# Design review: a minibinder against a Bacillaceae glyoxalase

## The starting design and how it sits

The starting design is a helical minibinder of 66 residues, modelled against a glyoxalase from Bacillaceae.

Target sequence: MDFHFKSIDHFQLASPNGSEDISRSFYHGILKLREVEKPETLKANGGVWFEAGSINIHIGTEEPFIPARKAHPALEIKNLPALKQHLIDNEISFIEDERLPGANRIYVADPFGNRIEILEWNK

Starting binder: MSEEDREKRELLEKLARAAKEKGYDSEEYKKYAKELKEKMPPLSARFIKFAAKYKLRVMAERKAAQ

This is the structural model for those sequences.
């Protein structure tokens, strides 16, 4: 019997201890992801989990916290123009990038400075 | 949960209540926003305000469900 990878199960980002409601305000409040309950065995560790479709994001806690300068997740979206307008309406800055052929993409920072790539493929 | 973590969560609740009762330009709101930023230095004033608004929505939803 051989092995093979199936998919990305989730990715994890970090945040300062005690920042769960700030995470909720961004990932649920702005990005409209749904909070999911952590397993009982992990609730004492802090942090908060989010989902949307096949996307699973774990926002863990870390002390001291320093955001990575380059490492980041990438989220594929449908209707990036609508997201950009939504971010503009909420006065959240983002950087547009056109260097990836066949995609429109932006970079946005969460409240803690974690870099998040968000892209929509044209083809 | 550590005492510092509890303080951060209580501070966000105080911030949200100050925003509702006194407004986002009030000295009470600004005091709590400054304290929260000092405890979590990466935060910007924009995100602190979003956290306050989100907390108020959650608090109102819990009250309505009771």
């Amino acid at each position: 019997m051989d092995f093979h990878f199936k998919s990305i199960d989730h990715f994890q980002l970090a945040s300062p201890n005690g920042s769960e409601d700030i995470s909720r305000s961004f990932y649920h409040g702005i990005l409209k992801l749904r909070e999911v309950e952590k397993p009982e065995t992990l609730k004492a560790n802090g942090g908060v989990w989010f989902e949307a479709g096949s996307i699973n994001i774990h926002i863990g806690t870390e002390e001291p916290f320093i955001p990575a300068r380059k490492a980041h997740p990438a989220l594929e979206i449908k209707n990036l123009p609508a997201l950009k307008q939504h971010l503009i309406d909420n006065e959240i800055s983002f950087i547009e990038d056109e260097r990836l052929p066949g995609a429109n993409r932006i970079y946005v920072a969460d409240p803690f400075g974690n870099r998040i790539e968000i892209l929509e493929w044209n083809k | 949960m550590s005492e510092e973590d509890r303080e951060k969560r209580e501070l966000l609740e105080k911030l949200a209540r100050a925003a509702k009762e006194k407004g986002y330009d009030s000295e009470e709101y600004k005091k709590y926003a400054k304290e929260l930023k000092e405890k979590m230095p990466p935060l910007s004033a924009r995100f602190i305000k979003f956290a306050a608004k989100y907390k108020l929505r959650v608090m109102a939803e819990r009250k309505a469900a009771q």

Every structure described here, and every gain, loss or lack of change, comes from computation rather than measurement.

Three parts of the binder meet the target. On helix 1, D5 and K8 lie against the target loop around N17 and G18, R9 forms a salt bridge with target E20, and L12 rests on target D21. A binder loop sets M40, P42 and L43 on a largely nonpolar surface that includes target P16, I22, F65, P111 and F112.

On the binder's helix 3, F47, F50 and Y54 follow the target from R24 to I30, with F47 also reaching target P111. Salt bridges flank this aromatic row, joining binder R46 to target E91 and binder K55 to target D21.

Each candidate is made from the best design so far, called the parent, and is compared with it.

## The binder's loop and the middle of helix 1

L43P is predicted to weaken binding. The parent's leucine lies against target I22 and P111, and the candidate cannot be placed reliably on the target. Proline has less reach and restricts the backbone, either of which could unsettle this loop. The parent stands.

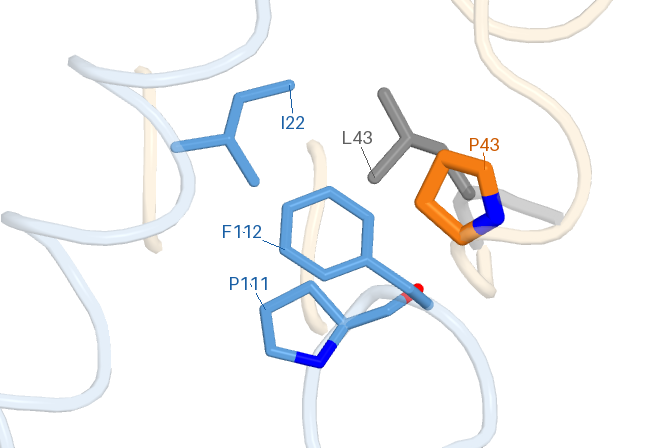
Binder L43P beside target I22, P111 and F112, with the old side chain in gray, the new one in orange and target residues in blue. Throughout, dashed lines are the polar contacts of just the one model drawn; only those that persist from model to model count as bonds in the text.

Pairing P42V with L43Y flags a large predicted loss of affinity. In the parent, the proline touches target F65 and F112 while the leucine covers target I22 and P111. No dependable arrangement emerges for the candidate. Tyrosine may be too bulky for the leucine's place, but the two effects cannot be separated, and neither replacement is kept.

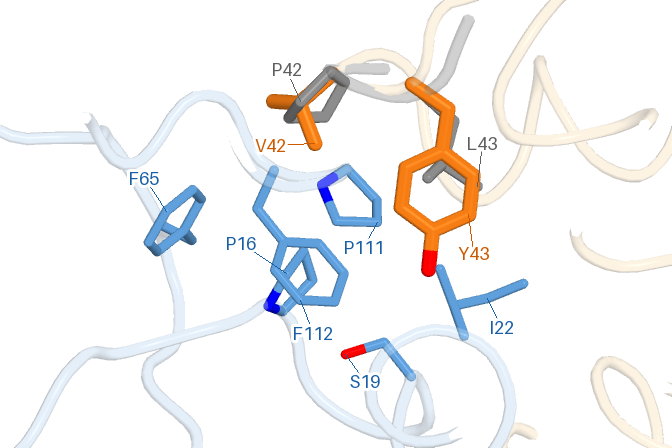
Binder P42V and L43Y, with target I22, F65, P111 and F112.

Upon L12K, the modelled complex forms far less readily. The leucine rests against target D21, so a lysine might seem to offer a salt bridge, yet the candidate finds no convincing fit. The position may need nonpolar bulk more than an opposite charge, and leucine stays.

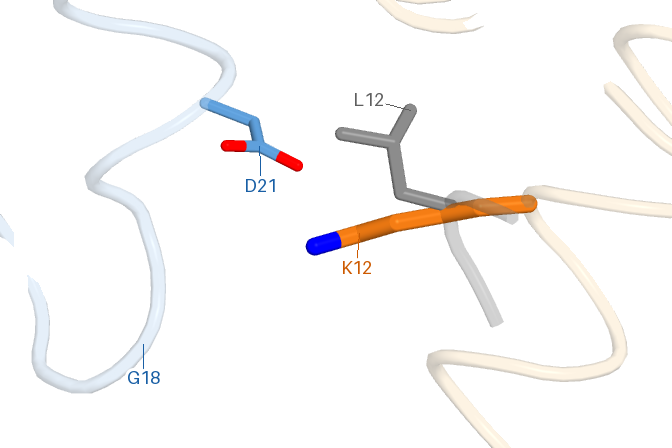
Binder L12K near target G18 and D21.

## Helix 3 and its aromatic face

For A51V with R57F, the predicted outcome is a loss of affinity. Both original residues are marginal contacts: the alanine grazes target I22 and S25, and the arginine just reaches target G29. The candidate's placement is uncertain, so the contacts do not show which replacement is responsible. Both are dropped.

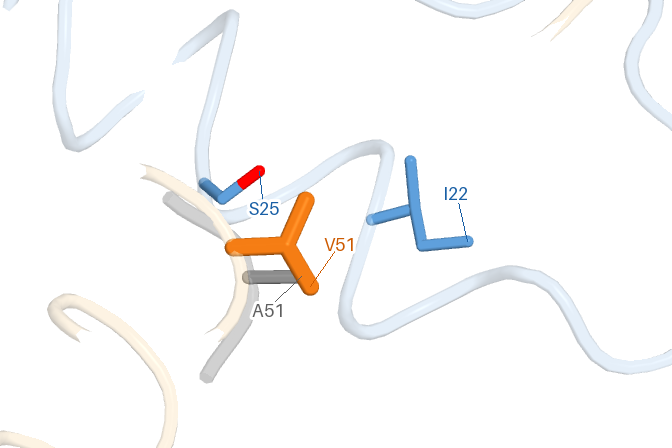
Binder A51V facing target I22 and S25.

A51E is computed to bind the target much more weakly, and it yields no trustworthy complex. Where alanine only brushes target I22 and S25, glutamate would have to fit a longer, charged side chain beside a nonpolar residue and near the acidic target D21. Crowding and charge are both plausible causes. Alanine remains.

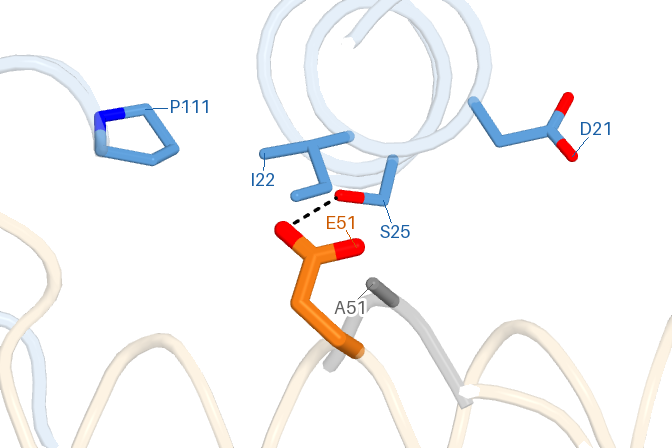
Binder A51E among target D21, I22, S25 and P111.

F47R has essentially no effect on predicted binding. The phenylalanine nestles against target F26, I92, D110 and P111. Arginine keeps the contact with target P111 and donates hydrogen bonds to the backbone of target A109 and D110. These bonds may make up for the lost ring packing, but with no clear gain the parent keeps phenylalanine.

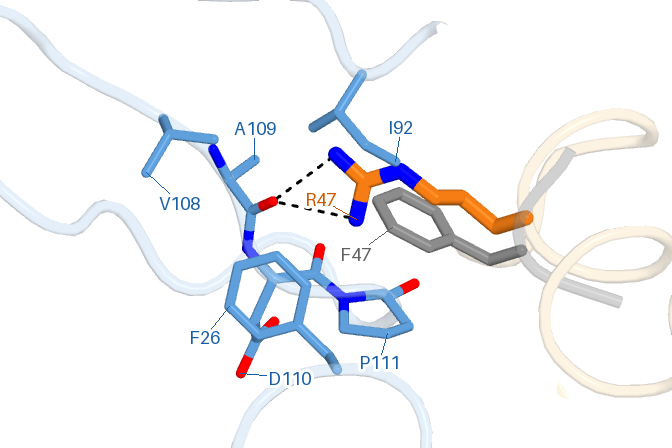
Binder F47R with target F26, I92, A109, D110 and P111.

For Y54L with R57Q, the prediction flags a large affinity loss. The parent's tyrosine lies along target R24, S25 and G29 and hydrogen bonds to target H28, whereas the arginine hardly meets the target. The candidate has no well-defined position. Losing the ring and its hydroxyl is the likelier cause, although this pair does not isolate it. Neither replacement goes forward.

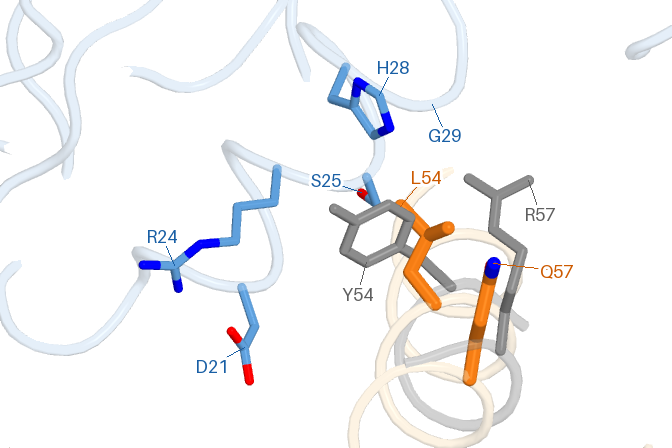
Binder Y54L and R57Q alongside target R24, S25, H28 and G29.

With F47L, the complex is expected to form much less readily. The ring's contacts with target F26, I92, D110 and P111 give way to an unresolved interface, so phenylalanine stays. Because arginine is tolerated here, hydrophobicity alone appears insufficient. Reach and a flat end group, which phenylalanine and arginine share, may matter more.

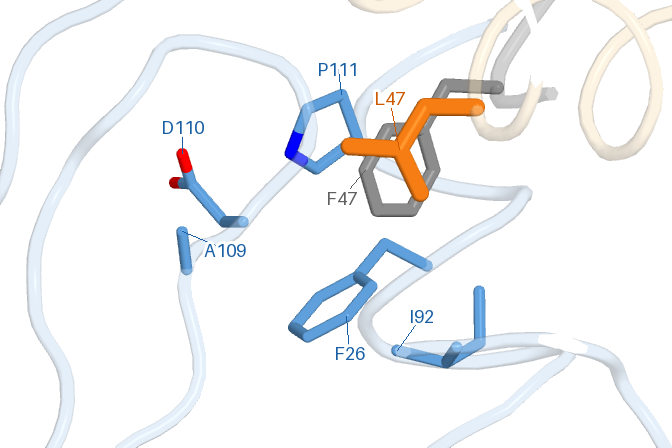
Binder F47L near target F26, I92, D110 and P111.

## The surface around target N17 to I22, and its neighbours

For D5Y, the predicted outcome is a gain of affinity. The aspartate touches target N17 and G18. Tyrosine keeps these contacts, extends to target E20 and T61, and hydrogen bonds to that glutamate. Nearby, binder E4 gains a hydrogen bond to target N17 as binder K8 loses its own. A larger side chain that donates a hydrogen bond probably suits this acidic edge better than a carboxylate does. This candidate becomes the parent.

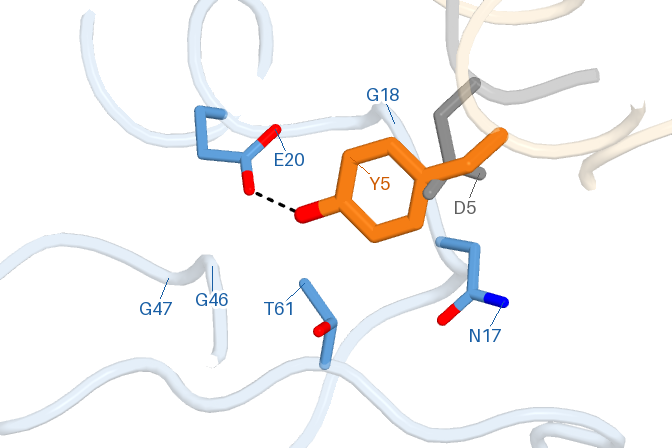
Binder D5Y with target N17, G18, E20 and T61.

Y5E together with F47E gives much weaker computed binding. The pair removes one ring from target N17, G18, E20 and T61 and another from the surface around target F26 and P111, and no reliable complex results. The new carboxylates could be repelled by target E20 and D110, though their shares of the loss are unknown. Both rings are retained.

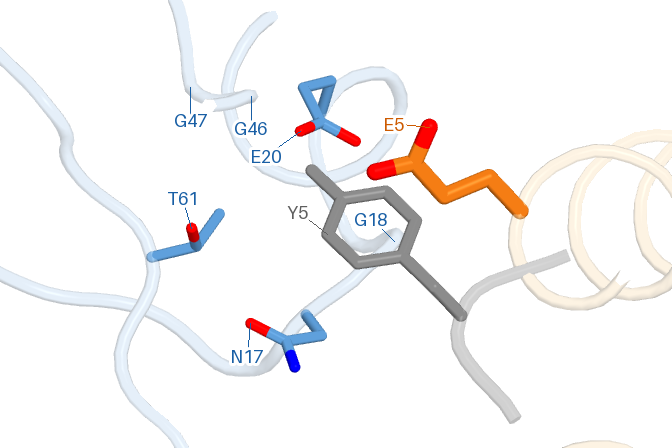
Binder Y5E beside target N17, G18, E20 and T61.

L43K greatly weakens predicted binding. The leucine's fit against target I22 and P111 is replaced by an uncertain placement. A charged amine is probably costly to bury on this surface, and the proline and tyrosine candidates are also consistent with a need for leucine's shape and nonpolar character. The parent is unchanged.

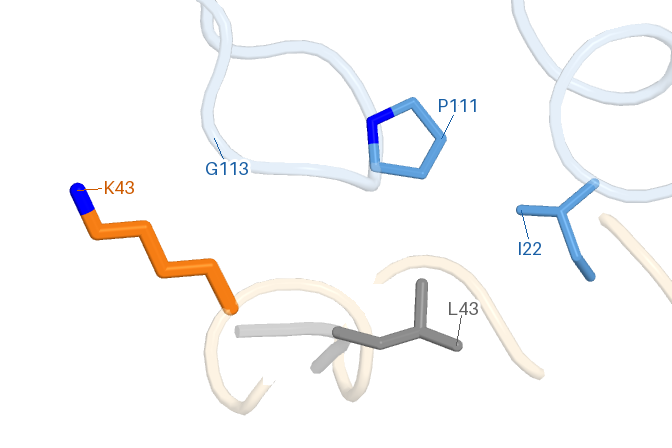
Binder L43K near target I22, P111 and G113.

M40F flags a large predicted gain in affinity. In the parent, methionine touches target P16, G18 and S19, and phenylalanine holds these while also reaching target I22. The rigid ring plausibly fills this site more completely.

The surrounding contacts shift too. Binder K8 regains its hydrogen bond to the backbone of target N17, binder F47 meets target S25, and binder K55 settles against target D21. Binder E4 loses its bond to target N17 but escapes the like charge of target E63, while binder R9 gives up its salt bridge to target E20. M40F joins D5Y in the parent.

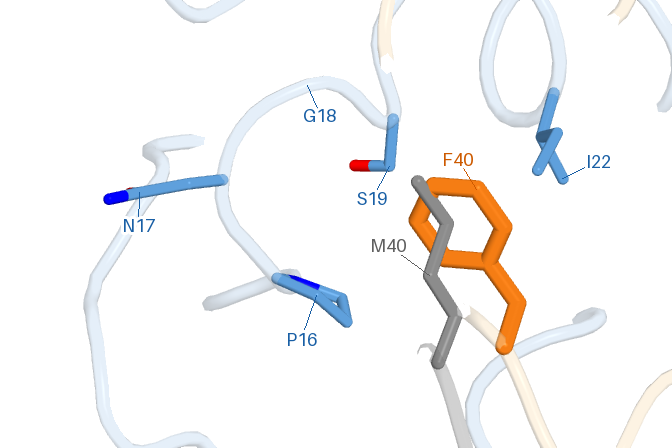
Binder M40F against target P16, G18, S19 and I22.

## Across the interface, from helix 3 to helix 1

Upon Y54N, the modelled complex forms far less readily, and its geometry is in doubt. Asparagine can make hydrogen bonds, but it is probably too short to reproduce the tyrosine's bond to target H28 or its coverage of target R24, S25 and G29. This single replacement supports the suspicion raised by Y54L with R57Q. Tyrosine stays.

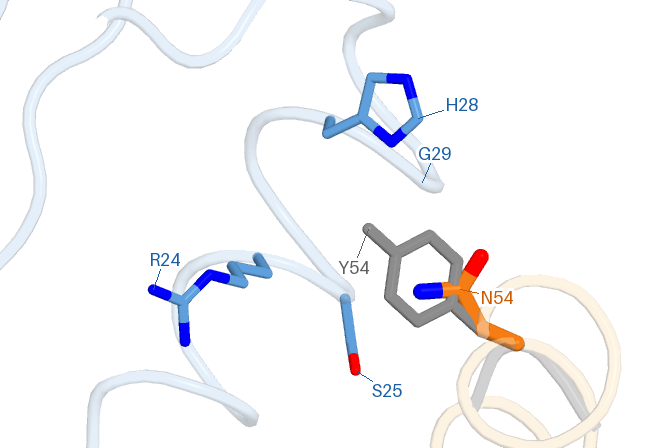
Binder Y54N, laid onto the parent's pose, with target R24, S25, H28 and G29.

For K8S, the predicted outcome is little or no change in affinity. The lysine hydrogen bonds to the backbone of target N17 and forms a salt bridge with target E63, whereas serine bonds to the backbone of target G18. Binder Y5 also moves, trading its packing on target N17 and G18 and its bond to target E20 for hydrogen bonds to target D21 and R24. The exchanges appear to balance, and lysine is retained.

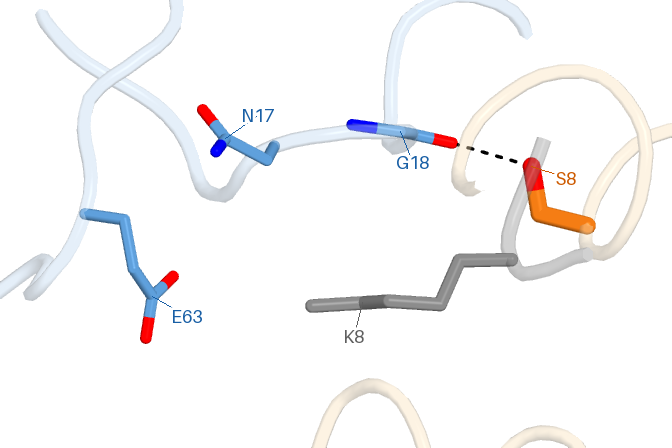
Binder K8S near target N17, G18 and E63.

P42M with F50S is computed to bind the target more tightly. Methionine touches target F112, as the parent's proline does. Serine gives up the phenylalanine's contacts with target G29 and I30 and makes no lasting ones of its own, while binder F47 gains a contact with target I22. The binder may seat a little differently, but the contacts do not clearly explain the gain, and neither replacement can be credited alone. Both enter the parent.

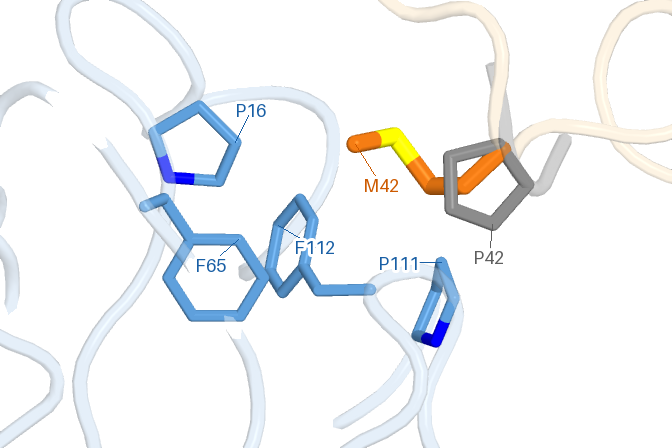
Binder P42M with target P16, F65, P111 and F112.

A51L sharply weakens predicted binding. The alanine only skims target S25, and leucine does make contact with target I22. On helix 1, however, binder Y5 loses its packing against target E20 and T61, and binder R9 leaves target G18. Extra bulk here may lever the binder away from its other contacts, a reading that also fits the valine and glutamate candidates. Alanine is kept.

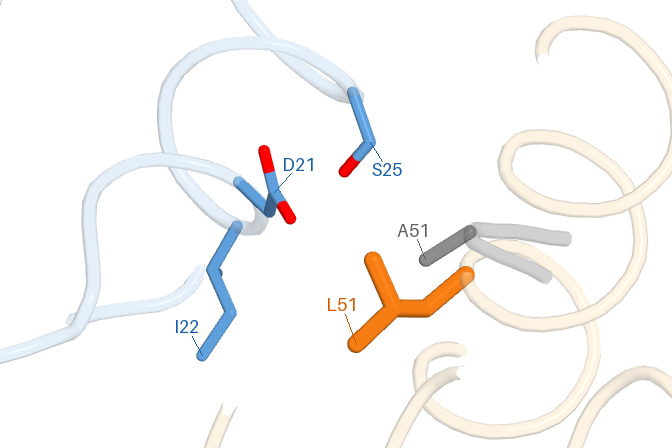
Binder A51L facing target D21, I22 and S25.

K8R with R9N flags a large predicted drop in affinity. In the parent, the lysine engages the backbone of target N17 and the charge of target E63, and the arginine lies on target G18. The candidate cannot be positioned with confidence. Tolerance of serine at binder position 8 hints at R9N as the cause, but a bulky arginine could carry its own penalty. Neither is adopted.

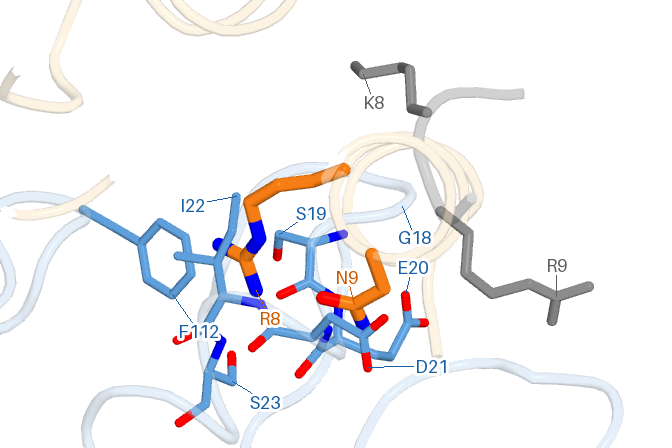
Binder K8R and R9N, laid onto the parent's pose, with target G18, S19, E20, D21 and I22.

## The whole interface

The best design of the series carries D5Y, M40F, P42M and F50S. Its predicted binding is far better than that of the starting design, and its interface is modelled with confidence.

Final binder: MSEEYREKRELLEKLARAAKEKGYDSEEYKKYAKELKEKFPMLSARFIKSAAKYKLRVMAERKAAQ

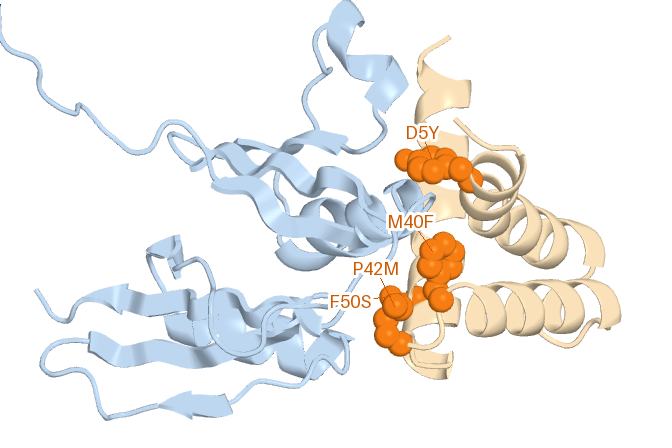
The final complex, with the target in pale blue, the binder in pale orange and the side chains that differ from the start as orange spheres.

The predictions favor aromatic side chains around the target's P16 to I22 stretch. Tyrosine at binder position 5 combines packing with hydrogen bonds to target E20 and T61, and phenylalanine at position 40 spans target P16, G18, S19 and I22. They also favor leucine at binder positions 12 and 43, and tyrosine at 54 against target H28. Binder position 47 appears to need reach toward target P111, supplied by phenylalanine or about equally by arginine. Methionine at 42 and serine at 50 are supported only as a pair.

Around this core, binder K8, R46 and K55 pair with target E63, E91 and D21, respectively. The first can give way to serine, and the other two are untested. The predictions argue against lysine at binder position 12 or 43, proline at 43, leucine at 47, a shorter side chain at 54, and K8R combined with R9N. They also favor leaving binder position 51 as alanine, whose small size seems to let the rest of the interface sit close.